Designing a minibinder for a peptidase M15A domain

The starting design is a 91-residue minibinder that rests two helices and an acidic tail against its target, a peptidase M15A C-terminal domain-containing protein from unclassified Caudoviricetes.

Target sequence: MKASELQPWPENMQPHEWPKGTLDCMNAALFTRIVFPTRKAAGVAMWPSSLYGAHVRPDGNSRHSTKGGTRLSDATDMHVKSHRDMILVFNALQANKEVGGIGLYFDTNTPMIHMDNRSQRIMWLRVEGEYIYAHKDQVRFYKELGKVLEG

Starting binder: MSKLEELLEVARPFAKAIVRKYNKVVELAASSSASSSSAAKARIAYETEDVIERAQVLFNFLLDIREEAENEGSDNNDDAEEEEEEEEEDF

Co-folded model of the target and the binder:
Amino acid sequence: MKASELQPWPENMQPHEWPKGTLDCMNAALFTRIVFPTRKAAGVAMWPSSLYGAHVRPDGNSRHSTKGGTRLSDATDMHVKSHRDMILVFNALQANKEVGGIGLYFDTNTPMIHMDNRSQRIMWLRVEGEYIYAHKDQVRFYKELGKVLEG
Amino acid sequence: MSKLEELLEVARPFAKAIVRKYNKVVELAASSSASSSSAAKARIAYETEDVIERAQVLFNFLLDIREEAENEGSDNNDDAEEEEEEEEEDF
Repeated sequence: MKASELQPWPENMQPHEWPKGTLDCMNAALFTRIVFPTRKAAGVAMWPSSLYGAHVRPDGNSRHSTKGGTRLSDATDMHVKSHRDMILVFNALQANKEVGGIGLYFDTNTPMIHMDNRSQRIMWLRVEGEYIYAHKDQVRFYKELGKVLEG
Repeated sequence: MSKLEELLEVARPFAKAIVRKYNKVVELAASSSASSSSAAKARIAYETEDVIERAQVLFNFLLDIREEAENEGSDNNDDAEEEEEEEEEDF
């Protein structure tokens, strides 16, 4: 089921916020199981990136990829207004068992969070262009998270 | 030093920040005790929420520490799907 076919949408989140054409290529389950519950649980504004590729890519080895049209995208990148709001969203995502990938981007102009429904929980930070994965370097993941929280 | 010991040391600053933020709430309450203004109450609620958020981060971190202690440093997800997200917001 495509996200473009979803009804109803939450009052505080509307289809036109996503870049044109992306919702026709995205899985409705990502929204009903992850995006909408996260917005409700976090209680703060969360809006999609204006970049098409933040939601849908034609190929590659990414949850955003449709693999040349053989599948729907299972990932979306969302903005929040501040690092404080990012933590509220991060906590809400961690509390949801349906969530697989969680990426926190501290080096974008506006804080950005990746969320997806992959089968295994993985978490990463991006700081100054570098990806730090909790499953590869858990000590460094938490050190860097702590630095951002103190800043 | 073991991974577990390093994680415990990294967690210490998170715990210290929670105490520091909690003390700020106590100070706000004490300085506004003679006033029942809605602004003073809103400020206290806001700062309390900040403590709650930080406590939840530490709670989730402690769950990872507990798992590390139970697994004695075993790695899982080394074969996890790698995600090279190239999403930048230009302005």

The binder's first helix lays L7, V10 and F14 along the target helix bearing Q138, Y142 and L149. Its second helix meets target R84, L88 and N91 and brings its own F61 and D64 against target Y142. The tail trails over neighbouring parts of the target. All structures and outcomes here are computed rather than measured, so read every effect on binding as a prediction.

1. What happens with R54L+F91K? R54, in the second helix, forms a salt bridge with target E150 and a hydrogen bond to the backbone of target L149, while the terminal F91 grazes target N109. The mutant ranks lower, so the starting design remains the current lead. L54 only leans on target L149, K91 finds no steady partner, and binder F14 loses contact with target Y142. Giving up polar links for little in return may be the cost, though neither edit is isolated.

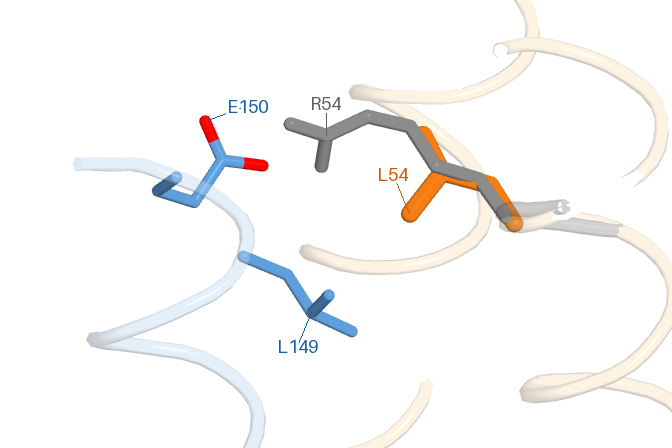
R54L near target L149 and E150, with the old side chain gray, the new one orange and target residues blue. Dashes in these pictures mark polar contacts in a single prediction; the text follows the consensus of the predictions, so the two can differ.

2. Does adding a hydroxyl through F14Y matter? In the first helix, F14 lies against target Y142, G146 and L149. Predicted affinity increases, and this mutant becomes the current lead. Y14 still rests on target Y142 and G146 and now hydrogen-bonds to the backbone of both. Glycine leaves a helix backbone exposed, which probably lets tyrosine add polar anchoring while keeping an aromatic fit.

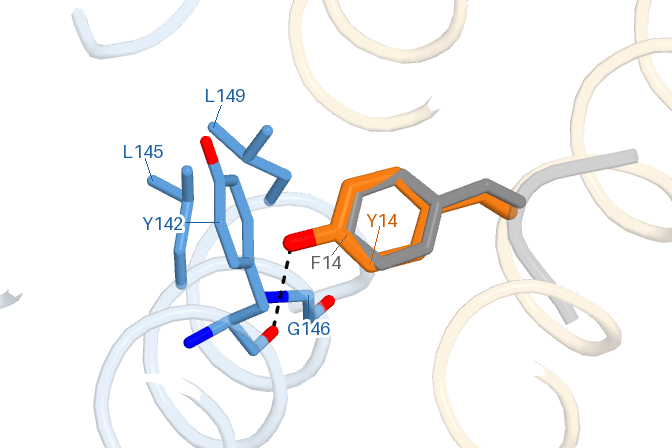
F14Y beside target Y142, L145, G146 and L149.

3. How do the helices respond to K3M+Y46H+F61L+D64T? K3 hydrogen-bonds to target Q138, Y46 to target R84, and D64 to target Q138 and Y142, while F61 presses against that same tyrosine. The combination is predicted to be severely damaging. No reliable bound arrangement emerges, so new contacts cannot be read. Shortening two partners of target Y142 is a plausible cause, but any of the edits could contribute.

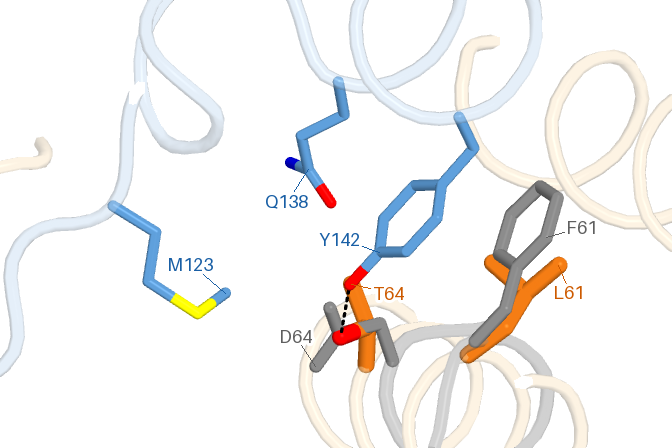
D64T and F61L with target M123, Q138 and Y142.

4. What about L7V+V57I+E81N+F91M? On the helices, L7 touches target Q138 and V139, and V57 touches target L149. In the tail, E81 has no steady partner and F91 meets target N109. This mutant ranks far lower and cannot be placed on the target with confidence. Both helical edits preserve hydrophobic character, so exact shape may matter there, although the tail edits cloud that inference.

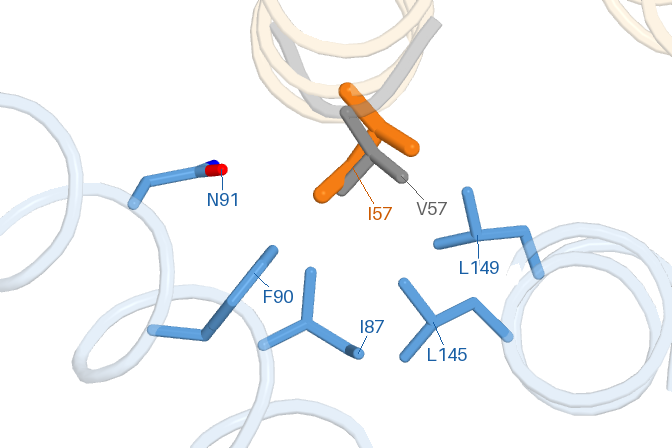
V57I among target I87, F90, N91, L145 and L149.

5. What follows when E88R+D90F replaces two tail acids? E88 hydrogen-bonds to target S49, S50 and H79, and D90 to target H79 and T110. The pair is predicted to be tolerated, without a gain, and is not kept. R88 has no lasting contact, while F90 settles against target G53 and A54. The lost bonds may be worth little, as is common for a flexible segment in water.

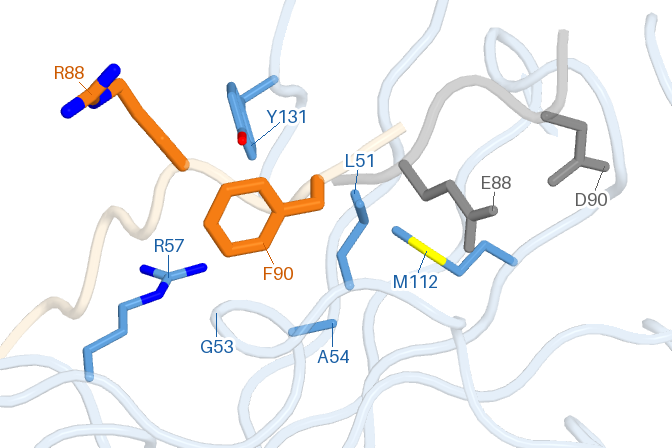
D90F and E88R near target L51, G53, A54 and R57, with the old binder laid onto the new pose.

6. What does swapping rings with F61H do? F61 sits in the second helix against target Y142. Predicted affinity decreases sharply, and the mutant has no dependable pose. Because this edit stands alone, the effect belongs to position 61. Histidine is smaller and more polar than phenylalanine, which suggests that this spot needs a large nonpolar surface and that a ring alone is not enough.

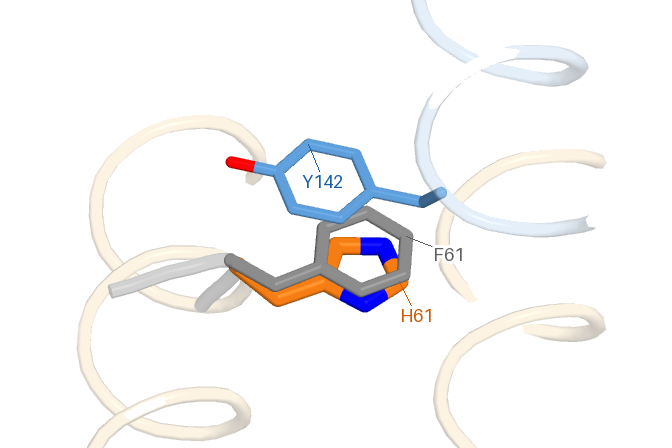
F61H next to target Y142.

7. How does V57S+E82Q+E86W+E87F fare? Helical V57 contacts target L149. In the tail, E82 brushes target R118, the E86 backbone bonds to target R57, and E87 pairs with target R126. The modelled interface deteriorates greatly. The binder shifts: S57 hydrogen-bonds to target N91, Q82 is free, W86 meets target N61 and S62, and F87 meets target I122 and Y133. New polar links form elsewhere, but binder Y46 and E53 lose their backbone bonds to target R84 and N91. Removing a nonpolar support may unseat the second helix, though the tail could share the blame.

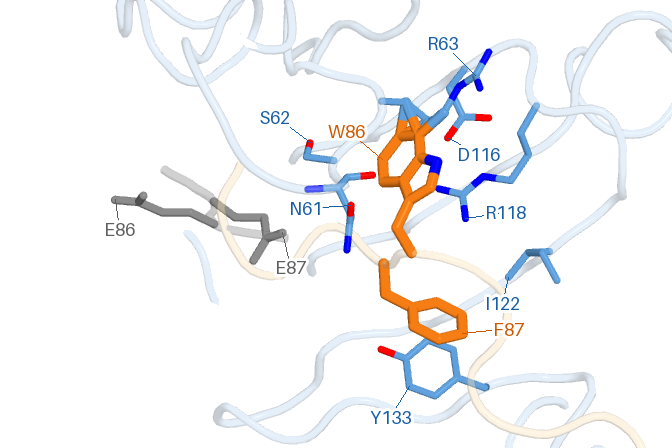
E87F and E86W near target N61, S62, I122 and Y133, with the old binder overlaid on the new pose.

8. What comes of Y14R+D64K+E87D+F91H? Y14 bonds to the target backbone at Y142 and G146, and D64 to target Q138 and Y142. E87 pairs with target R126, and F91 touches target N109. The mutant is far inferior by the score, and its position on the target is uncertain. Long, positively charged side chains may suit the surroundings of target Y142 poorly, but no single edit can be blamed.

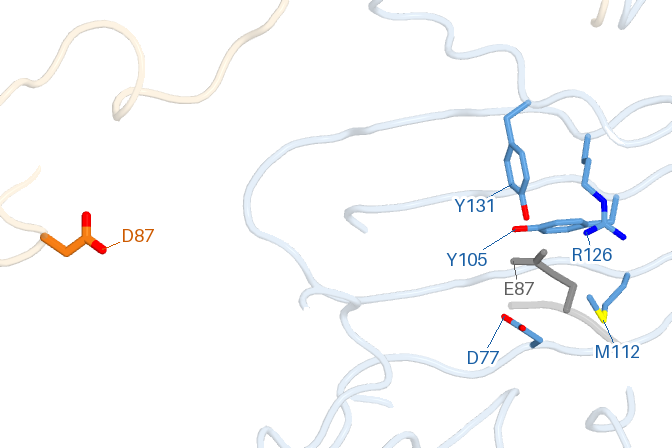
E87D near target D77, Y105, M112 and R126, with the mutant laid onto the earlier design's pose.

9. Where does R54H+E82R+E83A+E88G land? R54 bonds to the backbone of target L149, E82 and E83 skim target R118 and Y133 respectively, and E88 bonds to target S49, S50 and H79. It ranks lower than the current lead. H54 touches target L149 without the hydrogen bond, R82 and A83 make only glancing contacts, and G88 makes no steady one. Binder Y46 also loses its backbone bond to target R84, so several uncompensated losses may add up.

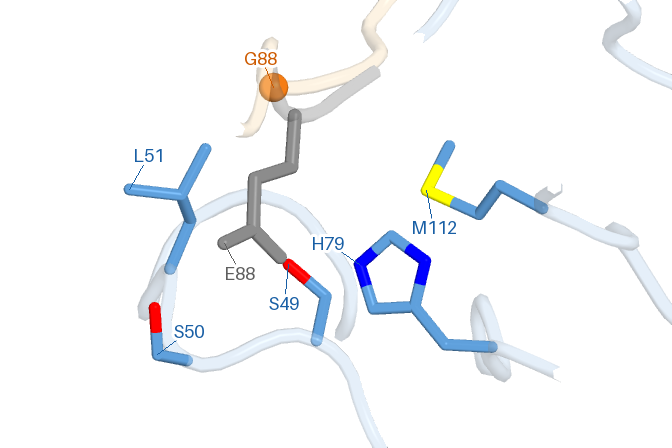
E88G with target S49, S50, L51 and H79.

10. Does E84V change anything? This tail glutamate only grazes target R57, Y131 and Y133. Predicted affinity stays about level, and the current lead is retained. V84 rests against target W124, a reasonable nonpolar pairing, but one small contact on a mobile tail probably adds little.

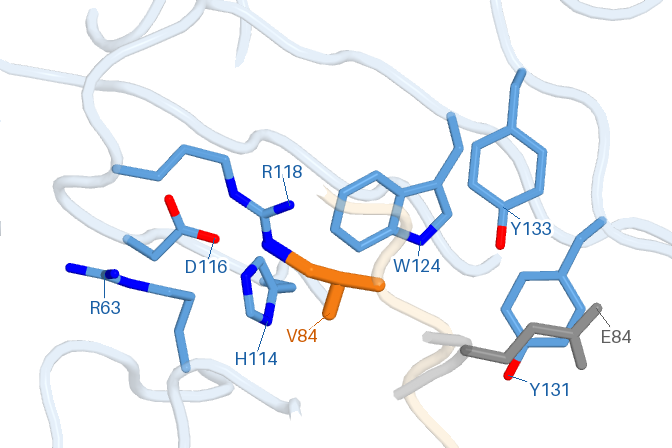
E84V near target W124, Y131 and Y133.

11. What if F91P ends the chain with proline? F91 lies against target N109. The mutant ranks about the same and is set aside. P91 makes only faint contact with target S50, suggesting that the terminal aromatic ring carries little of the interface.

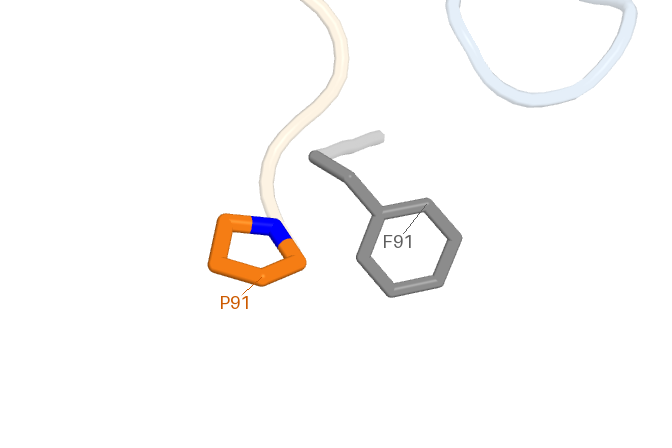
F91P with the old binder laid onto the new pose and no target residue close enough to draw.

12. How does E88H affect the tail? E88 nestles against target S49, S50, L51 and H79, hydrogen-bonding to all but the leucine. The edit is predicted to be tolerated, leaving the current lead in place. H88 lies against target T108 and N109 instead. The tail seems able to trade one resting place for another at little cost.

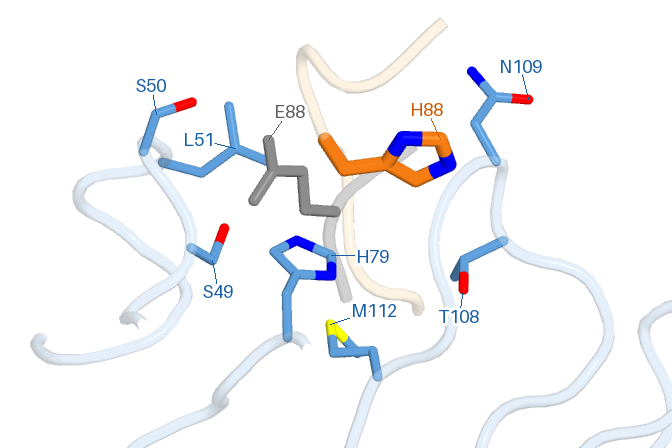
E88H with target S49, S50, H79, T108 and N109.

13. What is the effect of Y46F+F61M+E86W+D90N? Y46 bonds to target R84 through both side chain and backbone, and F61 contacts target Y142. The E86 backbone bonds to target R57, and D90 bonds to target H79 and T110. Predicted affinity decreases steeply. F46 loses the side-chain bond, M61 still touches target Y142, both tail residues disengage, and binder K3 loses its bond to target Q138. Given the F61H result, losing phenylalanine's flat face is a reasonable suspect, though unproven here.

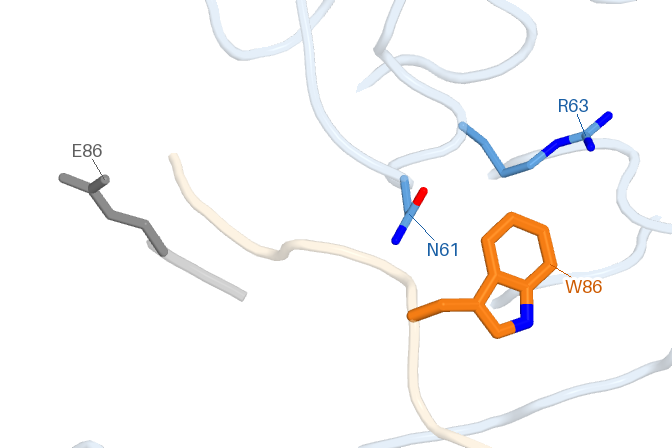
E86W near target N61 and R63, with the old binder superimposed on the new pose.

14. What does E53S+E84V+E89D+F91P bring? In the second helix, E53 touches target L88 and bonds through its backbone to target N91. E84 skims the target, E89 pairs with target R126, and F91 meets target N109. The modelled interface improves, and all four edits enter the current lead. In a shifted pose, S53 keeps both contacts and binder E49 gains target L88, although Y46 loses its side-chain bond to target R84. D89 pairs with target R118 and bonds to target S62 and H114, despite the like charge of nearby target D116. V84 meets target Q120, and P91 meets target Y105 and M112. Since E84V and F91P are each neutral alone, the gain may come from E53S, E89D or the combination.

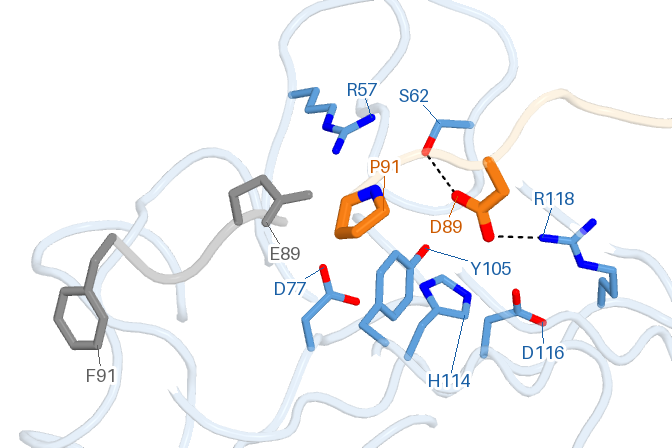
E89D and F91P near target S62, Y105, H114 and R118, with the old binder laid onto the new pose.

15. How does a more hydrophobic tail, E88M+D90V, compare? E88 brushes target S62, while D90 hydrogen-bonds to target R57 and Y131. The ranking is essentially unchanged, and the edits are dropped. The pose shifts, with M88 skimming target R57, D77 and R126, V90 touching target L51, and binder P91 leaving target Y105. These tail contacts again appear interchangeable.

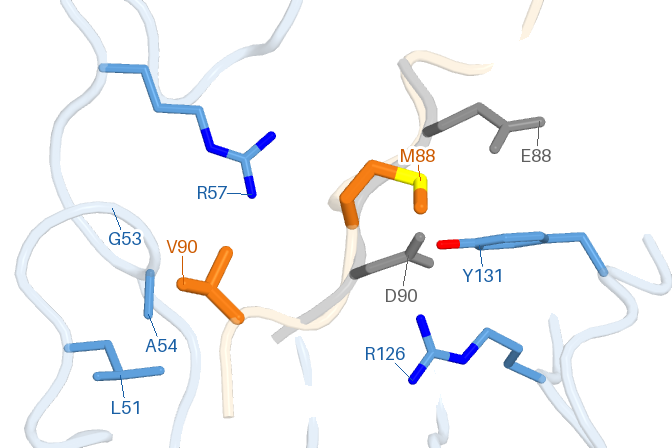
E88M and D90V near target L51, R57, R126 and Y131, with the old binder overlaid on the new pose.

16. What results from editing both helices with P13T+R54S? P13 lightly touches target E150, and R54 bonds to the backbone of target L149. The pair is predicted to be advantageous and joins the current lead. T13 has no steady contact and S54 only grazes target L149, but binder A17 and K21 now close onto that leucine. Binder D50 gains target R84, while D64 loses its bond to target Q138. Removing proline may regularize the first helix, and serine may leave room that leucine and histidine at position 54 do not. Neither edit is tested alone.

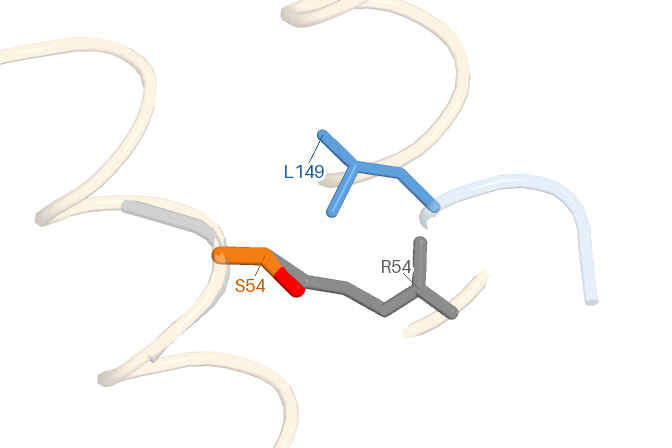
R54S beside target L149.

17. How does A17R+S53A+F61L+E87Q turn out? On the helices, A17 touches target L149, S53 meets target L88 and N91, and F61 rests on target Y142. In the tail, E87 has no steady partner. The mutant is inferior by the score and is not kept. R17 gains a salt bridge to target E150 and a bond to the backbone of target G146. A53 and L61 keep their partners, and Q87 skims target Y131 and Y133. Despite further new contacts, binder Y14, K21 and V57 no longer press against target Y142, L149 and I87 respectively. Close nonpolar fit may outweigh the added polar links.

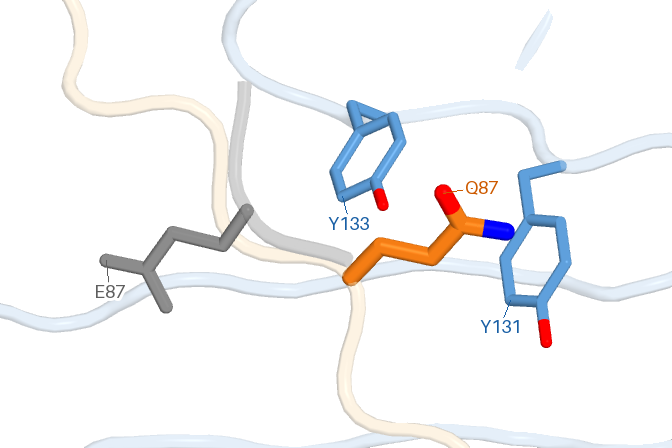
E87Q near target Y131 and Y133, with the old binder laid onto the new pose.

The best design overall is mutant 16, which carries P13T+F14Y+E53S+R54S+E84V+E89D+F91P. It ranks far higher than the start, and its interface is predicted with confidence.

Final binder: MSKLEELLEVARTYAKAIVRKYNKVVELAASSSASSSSAAKARIAYETEDVISSAQVLFNFLLDIREEAENEGSDNNDDAEEEVEEEEDDP

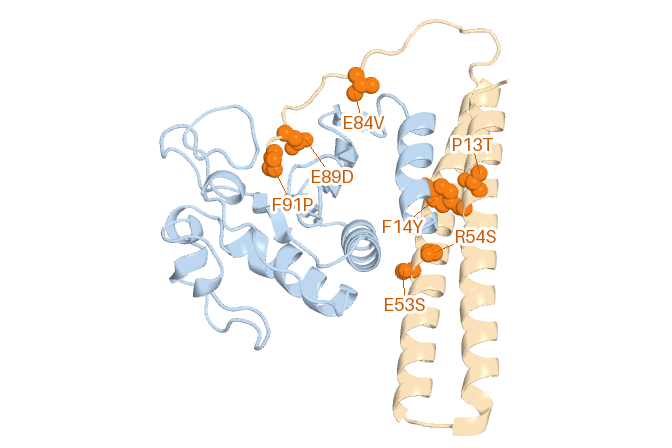
The whole final complex, with the target pale blue, the binder pale orange and side chains that differ from the start as orange spheres.

The predictions favor a binder whose two helices fit closely around target Y142 and L149. The clearest preferences are tyrosine at binder position 14, which reaches the target backbone, and phenylalanine at 61, against target Y142. Nonpolar L7 and V10 and the hydrogen-bonding K3 and D64 support them. Binder Y46, E49, D50, S53 and V57 cover the target helix bearing R84, I87, L88 and N91. Small side chains at 53 and 54 and threonine in place of proline at 13 are also favored, though only as parts of combinations.

The predictions argue against replacing F61 and, less directly, against disturbing L7, Y14, Y46, V57 or D64. They give little reason to pursue individual tail contacts, which change readily from mutant to mutant. In the final model, the tail's only steady contact is binder V84 against target H135, and the helices carry the interface.